Designing a nanobody against HapK

The target is the REDY-like protein HapK from Pseudomonadota, possibly one domain of it: MARQVLLLTYTPRSDVDLDAYHSWLREVDNPFFNGRPAVHRYVNYRVTGAVLGSERFTHFDLLEIEGSGGAGAVFGDPEIARFARDWVRLWGADPDPDSPDQSVNYHVLECEAVAWPVR

The starting binder is a nanobody: QVQLQESGGGLVAAGGSLRLSCAASGNTSTIYSMGWYRQAPGKERELVASIRRGGTTDYADSVKGRFTISRDNAKNTVYLAMASLKPEDTAVYYCAALAPELDSRGRPLPVFIQYWGQGTQVTVSS

Predicted structure:
């Protein structure tokens, strides 16, 4: 069965305390997603610099899906929707409609493994 | 923010065929997947077929080889072609779509919602 992966790229709101955000990732976000039946493995990453090119986001997550249902197997869960609303409120969108950070630049990319190590 | 309208249900004899349609309206450009679930009396709602952005399809084992899901992007419509129908296919069929919520400026948030149609009855007589 081919492993399906979600690549989630984003930048938190510009006024976010990153130490607080990273603590929340360790203590809340990572355990929550790794506890979901549809999630095989979930790892949060911070981009520390561009070796080549330009940075389009500061953070990304790799979410390996259990089974073959794609992004829908994960995001069809209403508990994940509720959790994502909390993420938007706490770290993403500014509730002020006139703020330049009103929306998050968040991308969810559905991926499949093309090659797998034989060893 | 997405509305779904099913059509095409009805009564059909065993071995017969039907085609269900589901038209999406509202904020349709951000829909990730559309598909069909069904619920027979006293049973839980189960996935029948889905089609994802990019065209990947998924089918329940019980309908593989008999049902085909397809999409008309120009009409924002998905179809379920059902052939070789059996009495056990009798159920209410629901169209479903998975799409992100939008912010006040129309930009997608990382919050995904499953939208449901009202359902259409399919009855297969023996």
């Amino acid at each position: 069965m081919a492993r399906q992966v979600l690549l989630l790229t984003y930048t938190p709101r510009s006024d976010v305390d990153l130490d607080a955000y990273h603590s929340w990732l360790r203590e809340v976000d990572n355990p929550f997603f790794n506890g979901r039946p549809a999630v095989h493995r979930y790892v949060n990453y911070r981009v520390t610099g561009a070796v080549l090119g330009s940075e389009r986001f500061t953070h990304f997550d790799l979410l390996e899906i259990e089974g073959s249902g794609g992004a829908g197997a994960v995001f069809g869960d209403p508990e994940i929707a509720r959790f994502a609303r909390d993420w938007v409120r706490l770290w993403g969108a500014d509730p002020d409609p006139d703020s330049p950070d009103q929306s998050v630049n968040y991308h969810v990319l559905e991926c499949e493994a093309v090659a797998w190590p034989v060893r | 923010q997405v509305q779904l309208q099913e059509s095409g249900g009805g009564l059909v004899a065993a071995g017969g065929s039907l085609r269900l349609s589901c038209a999406a309206s509202g904020n349709t450009s951000t829909i990730y997947s559309m598909g069909w679930y069904r619920q027979a009396p006293g049973k839980e709602r189960e996935l029948v077929a889905s089609i994802r952005r990019g065209g990947t399809t998924d089918y329940a084992d019980s309908v593989k080889g008999r049902f085909t899901i397809s999409r008309d992007n120009a009409k924002n419509t998905v179809y379920l072609a059902m052939a070789s129908l059996k009495p056990e296919d009798t159920a209410v069929y629901y169209c479903a779509a998975l799409a992100p919520e939008l912010d006040s400026r129309g930009r997608p948030l990382p919050v995904f919602i499953q939208y449901w149609g009202q359902g259409t009855q399919v009855t297969v007589s023996s």

The site spans the target's helical residues between A71 and V88, strand residues Q4, V108 and E110, and loops around G69 and S103. The nanobody meets it with all three CDR loops, and its numbering is sequential, not an antibody scheme. All structures and outcomes here are computed, so real binding may differ. Each variant is built on the baseline, the best design so far, and compared with it.

1. Problem: How does R105L/L109P in CDR3 compare with the starting design? Solution: It gives a large predicted loss, and the start remains the baseline. Binder R105 had hydrogen-bonded to the backbone of target P97, and L109 had grazed target V88. Neither new residue keeps a steady contact. The pose shifts, taking binder R107 off target S103 and binder P110 off target W87.

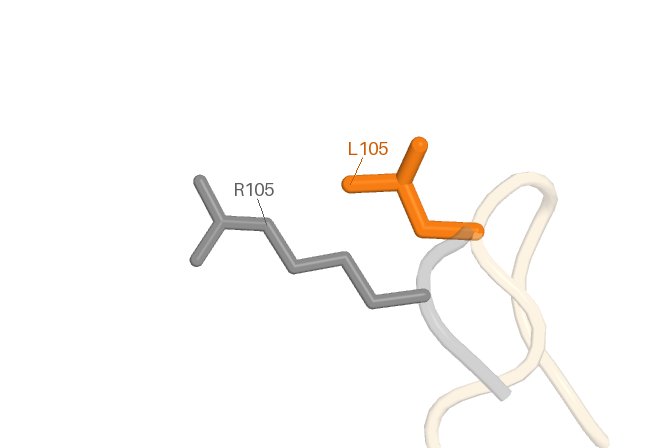
R105L with the old binder laid onto the new pose, old side chain gray and new orange; target residues, blue in these close-ups, are too distant to be drawn. The close-ups each come from a single predicted structure, whose polar contacts are dashed; only those that persist from model to model count as bonds in the text.

2. Problem: What does S33E/Q114M do? Solution: It brings a predicted gain and becomes the baseline. Neither old residue had a steady contact. Now E33, in CDR1, hydrogen-bonds to the backbone of target G72, while M114, in CDR3, lies against target G72 and G76. Glycines leave a helix backbone exposed, which may suit both side chains. The gain comes despite E33 sitting near the like-charged target E110, and despite binder Y32 and R52 losing hydrogen bonds to the target backbone.

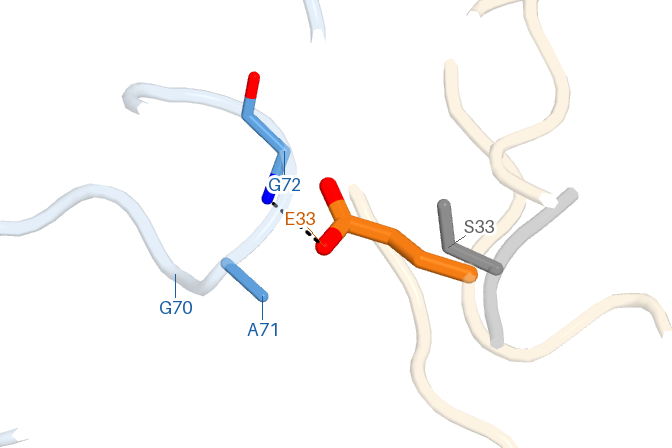
S33E beside target G70, A71 and G72.

3. Problem: How does R107S/I113M in CDR3 fare? Solution: The predicted effect is negative, so the baseline stays. Binder R107 had hydrogen-bonded to target Q102, whereas the short serine only brushes target S103. Position 113 skims target A81 and R85 either way. Binder E33 also loses its bond to target G72.

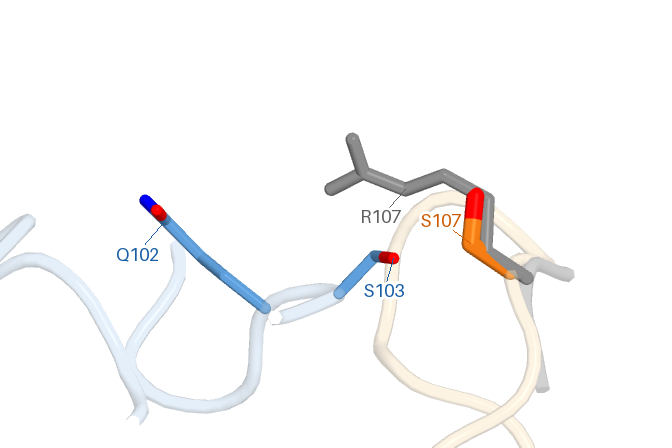
R107S with target Q102 and S103.

4. Problem: What follows from L98F/S104E in CDR3? Solution: A large predicted loss follows, and both are dropped. Binder L98 rested on target A71 and F75, and phenylalanine adds target G72 and G76. Position 104 has no steady contact before or after. Binder E33 loses its bond to target G72, perhaps because the ring crowds that spot.

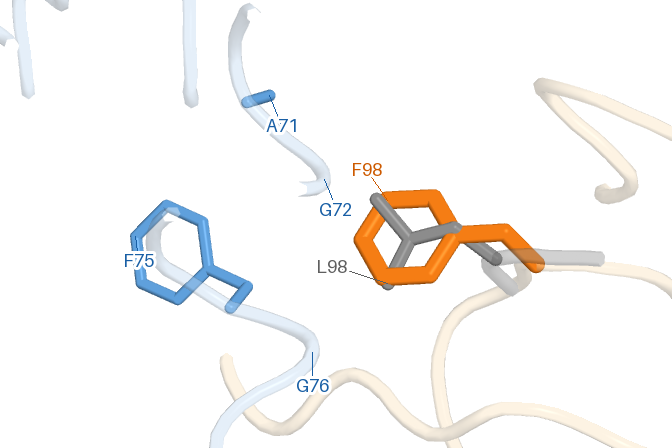
L98F with target A71, G72, F75 and G76.

5. Problem: And L98Y/L109W/P110V, all in CDR3? Solution: This variant comes out far behind in the prediction and is discarded. In the baseline, binder L98 sits on target A71 and F75, L109 grazes target V88, and P110 rests on target V88 and Y106. The variant cannot be placed reliably, so its contacts are unknown. Added bulk or the loss of a shape-setting proline could be responsible.

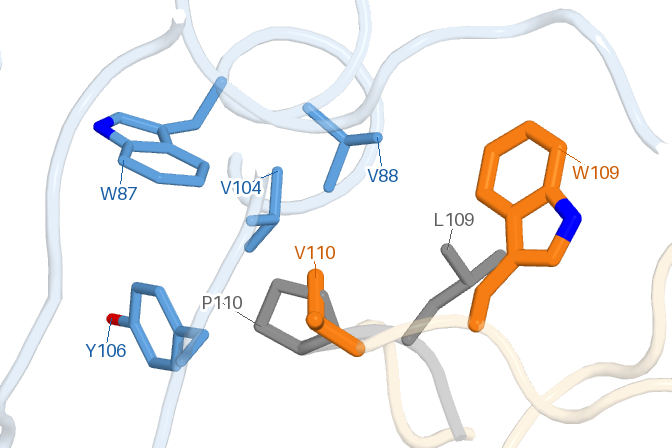
P110V and L109W with target W87, V88, V104 and Y106.

6. Problem: What happens with E33S/D58S/M114G? Solution: The predicted effect is strongly negative, and the baseline holds. Binder positions 33 and 114 give up their contacts around target G72. In CDR2, D58 had lain against target S68 and hydrogen-bonded to the backbone of target G69, but serine hardly reaches S68. Binder R107 gains contact with target Q102 and S103, apparently too little to compensate.

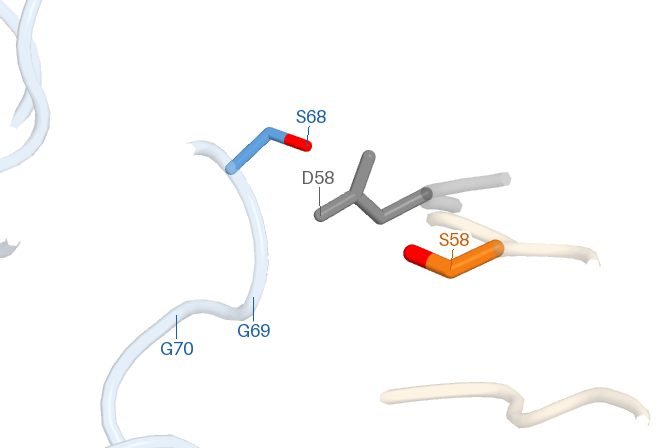
D58S with target S68, G69 and G70.

7. Problem: Where does E33D/D58K land? Solution: It lands behind in the prediction and is not kept. Aspartate keeps the charge at binder position 33 but loses the bond to target G72, suggesting that reach matters. K58 trades the bond to target G69 for glancing contact with target Q4 and S68 to G70. Binder Y32 and L98 also lose some packing.

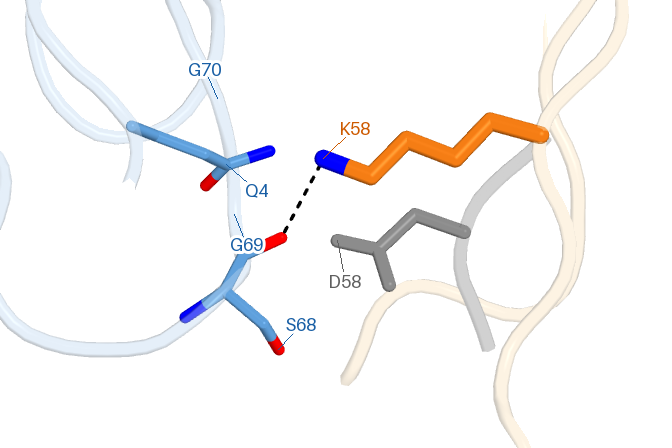
D58K with target Q4, S68, G69 and G70.

8. Problem: What comes of R52N/T56G/D58N in CDR2? Solution: A predicted gain makes this the new baseline. Binder R52 had a salt bridge to target E110 and a hydrogen bond to target Q4. Now N52 hydrogen-bonds to E110, while N58 takes over Q4 and lies against target S68 and G69. Position 56 still has no steady contact. Binder E33 adds a bond to the backbone of target A71, and the backbone of binder Y59 bonds to target S68. Compact amides, which both donate and accept hydrogen bonds, may let the loop settle better, though no replacement is tested alone.

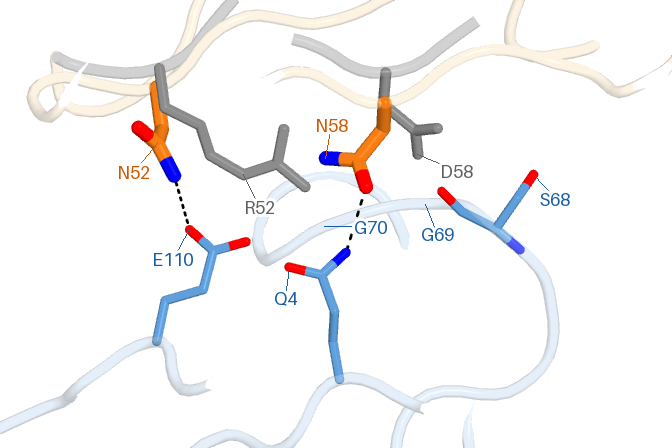
D58N and R52N with target Q4, S68, G69, G70 and E110.

9. Problem: How does R105T/P108L in CDR3 compare? Solution: It comes out ahead in the prediction and is carried forward. Binder position 105 gives up a salt bridge with target D98. Position 108, previously without steady contact, now forms backbone-to-backbone hydrogen bonds with target D101 and S103 and leans on target Q102. Leucine has the backbone NH that proline lacks, which plausibly helps. Binder R107 and P110 also gain contacts along this target loop.

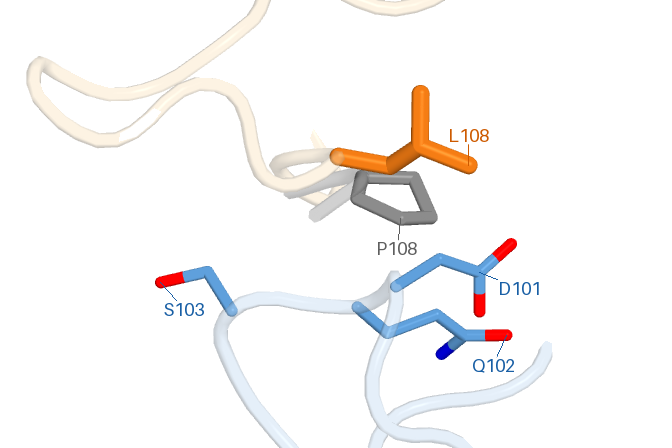
P108L with target D101, Q102 and S103.

10. Problem: What is the effect of Y32L/N52R? Solution: The prediction shows a large loss, leaving the baseline unchanged. Both binder residues had hydrogen-bonded to target E110. L32 instead packs against target A71, G72 and F75, and R52 turns to target S68 and G69. Binder R53 gains a salt bridge with E110, but binder E33 loses its backbone bonds. The original polar arrangement seems hard to replace.

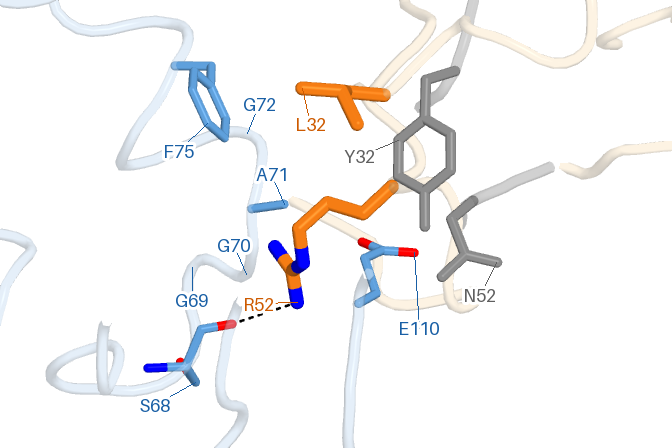
Y32L and N52R with target S68 to G72, F75 and E110.

11. Problem: What about L98F/L108P? Solution: The predicted effect is negative, and neither is retained. Binder F98 adds contact with target G76, but binder Y32 comes off target A71. P108 still touches target Q102 and bonds to target S103, yet loses the backbone bond to target D101, consistent with its missing NH.

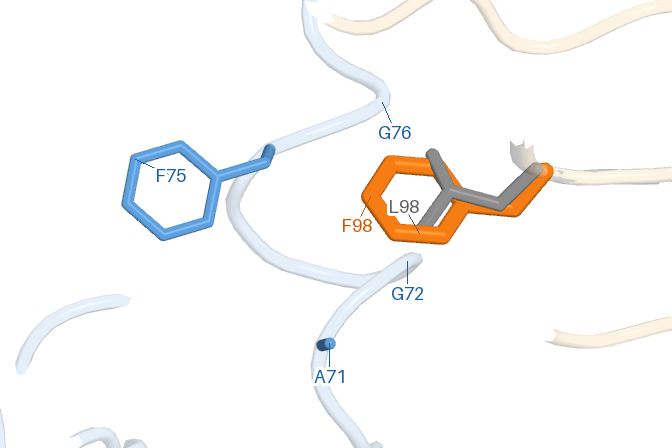
L98F against target A71, G72, F75 and G76.

12. Problem: How does N52F/R107N perform? Solution: It falls far behind in the prediction and is set aside. Phenylalanine cannot keep binder N52's hydrogen bond to target E110 and only skims target G69 and G72. Binder E33 loses its backbone bonds too. N107 covers target D101 to S103 as arginine did, so position 52 is the likelier cause.

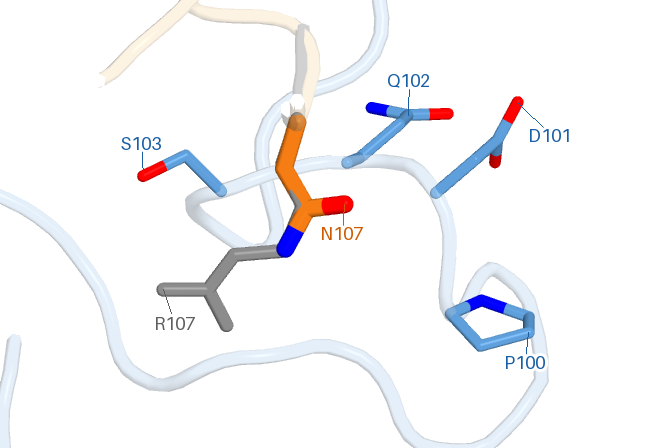
R107N with target P100, D101, Q102 and S103.

13. Problem: What does L108E/P110I change? Solution: It yields a predicted loss, so the baseline stands. Binder E108 abandons the backbone bonds to target D101 and S103, possibly repelled by the acidic loop. I110 keeps target V88 and Y106, leaves V104, and reaches W87, D94 and P95. Binder R107 loses target D101 and Q102, suggesting that CDR3 has slid away.

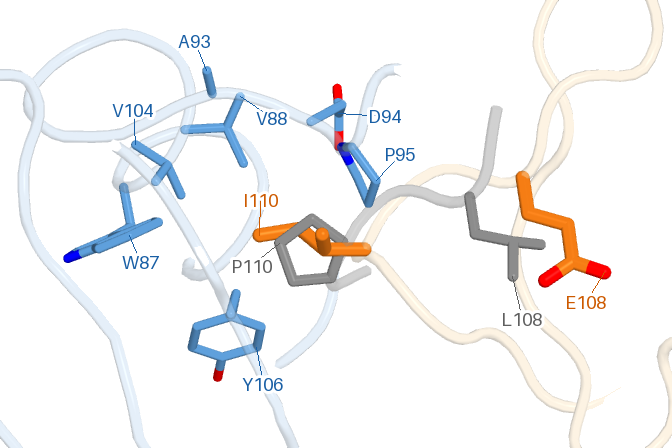
P110I and L108E with target W87, V88, D94, P95, V104 and Y106.

14. Problem: How does D103P/V111P in CDR3 turn out? Solution: The predicted effect is strongly negative, and the variant is dropped. Binder position 103 loses its hydrogen bond to target S103. V111 had covered target A81, A84 and R85, but proline keeps only A84. Binder R107 and L108 also lose contacts, so the prolines may distort the loop.

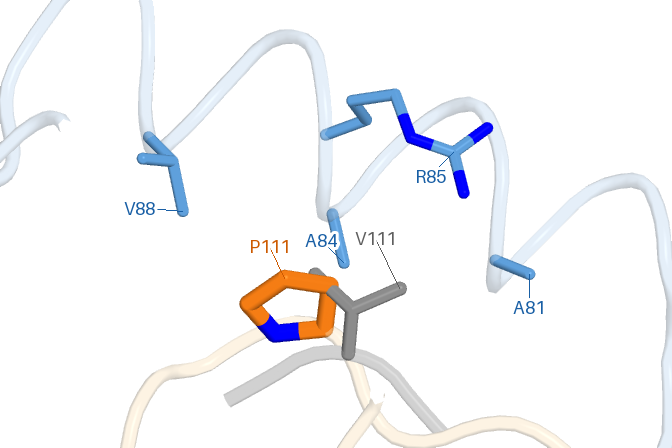
V111P with target A81, A84, R85 and V88.

15. Problem: What results from Y32M/N52Q? Solution: The result is a predicted loss, with no change of baseline. Binder Q52 keeps the hydrogen bond to target E110 and adds packing there. M32 keeps neither the tyrosine's bond to E110 nor its packing on target A71 and E110, which points to position 32 as the probable cost.

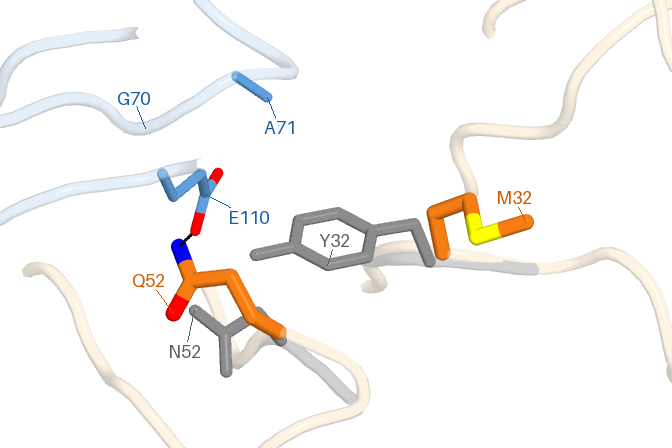
N52Q and Y32M with target G70, A71 and E110.

16. Problem: How does N58Y/E101P/D103N fare? Solution: It comes out far behind in the prediction and is not adopted. In the baseline, binder N58 bonds to target Q4, binder E101 forms a salt bridge with target R85, and binder D103 bonds to target S103. No trustworthy pose emerges for the variant, so contacts cannot assign the blame.

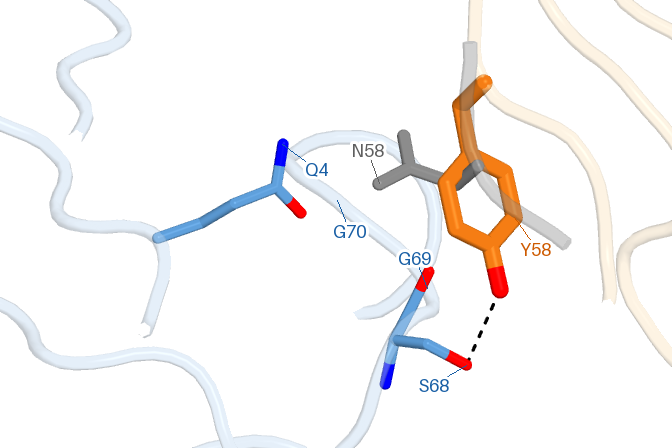
N58Y with target Q4, S68, G69 and G70.

17. Problem: What does E33S/L98F do? Solution: It gives a large predicted loss, and the baseline is kept. Binder E33 and L98 both engaged target A71 and G72, through hydrogen bonds and packing respectively. The variant's placement is too uncertain to read, but each replacement has also appeared in other losing variants.

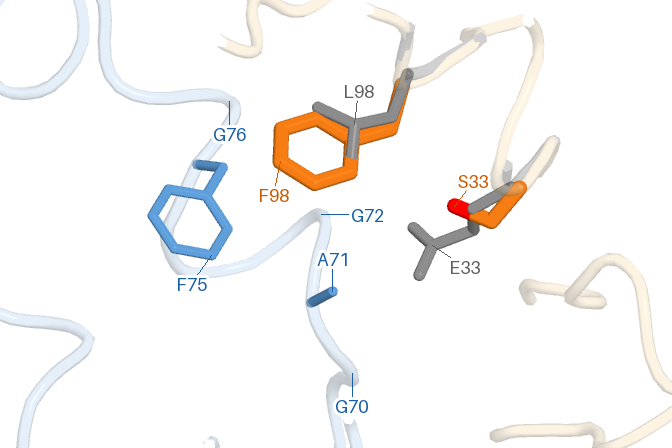
L98F and E33S laid onto the earlier design's pose, with target G70, A71, G72, F75 and G76.

The best design is variant 9, which carries S33E/R52N/T56G/D58N/R105T/P108L/Q114M. It comes out far ahead of the start in the prediction, with a confidently modelled interface: QVQLQESGGGLVAAGGSLRLSCAASGNTSTIYEMGWYRQAPGKERELVASINRGGGTNYADSVKGRFTISRDNAKNTVYLAMASLKPEDTAVYYCAALAPELDSTGRLLPVFIMYWGQGTQVTVSS

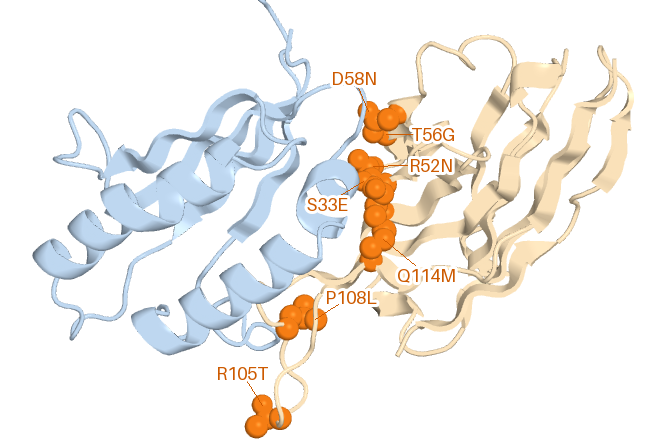
The final complex, target pale blue and binder pale orange, with side chains that differ from the start as orange spheres.

What does HapK want from a binder? Replacements always came in groups, so preferences at single positions are inferences. Around target A71 to G76, the predictions favor glutamate at binder position 33 to reach the exposed backbone, with leucine at 98 and methionine at 114 for packing. Target E110 and Q4 suit neutral hydrogen-bonding partners: binder Y32, N52 and N58.

In CDR3, the predictions favor leucine at 108, its backbone paired with target D101 and S103, supported by binder D103 and R107. Binder P110, V111 and F112 provide nonpolar packing on target V88, A84 and F75 respectively, although F112 is never varied. Binder E101 supplies the charge partner for target R85.

The predictions weigh against shortening binder E33, placing aromatic rings at 52 or 98, swapping Y32 for a nonpolar side chain, and putting new prolines into CDR3. Extra packing appears to be a poor trade when it costs hydrogen bonds to the target's backbone.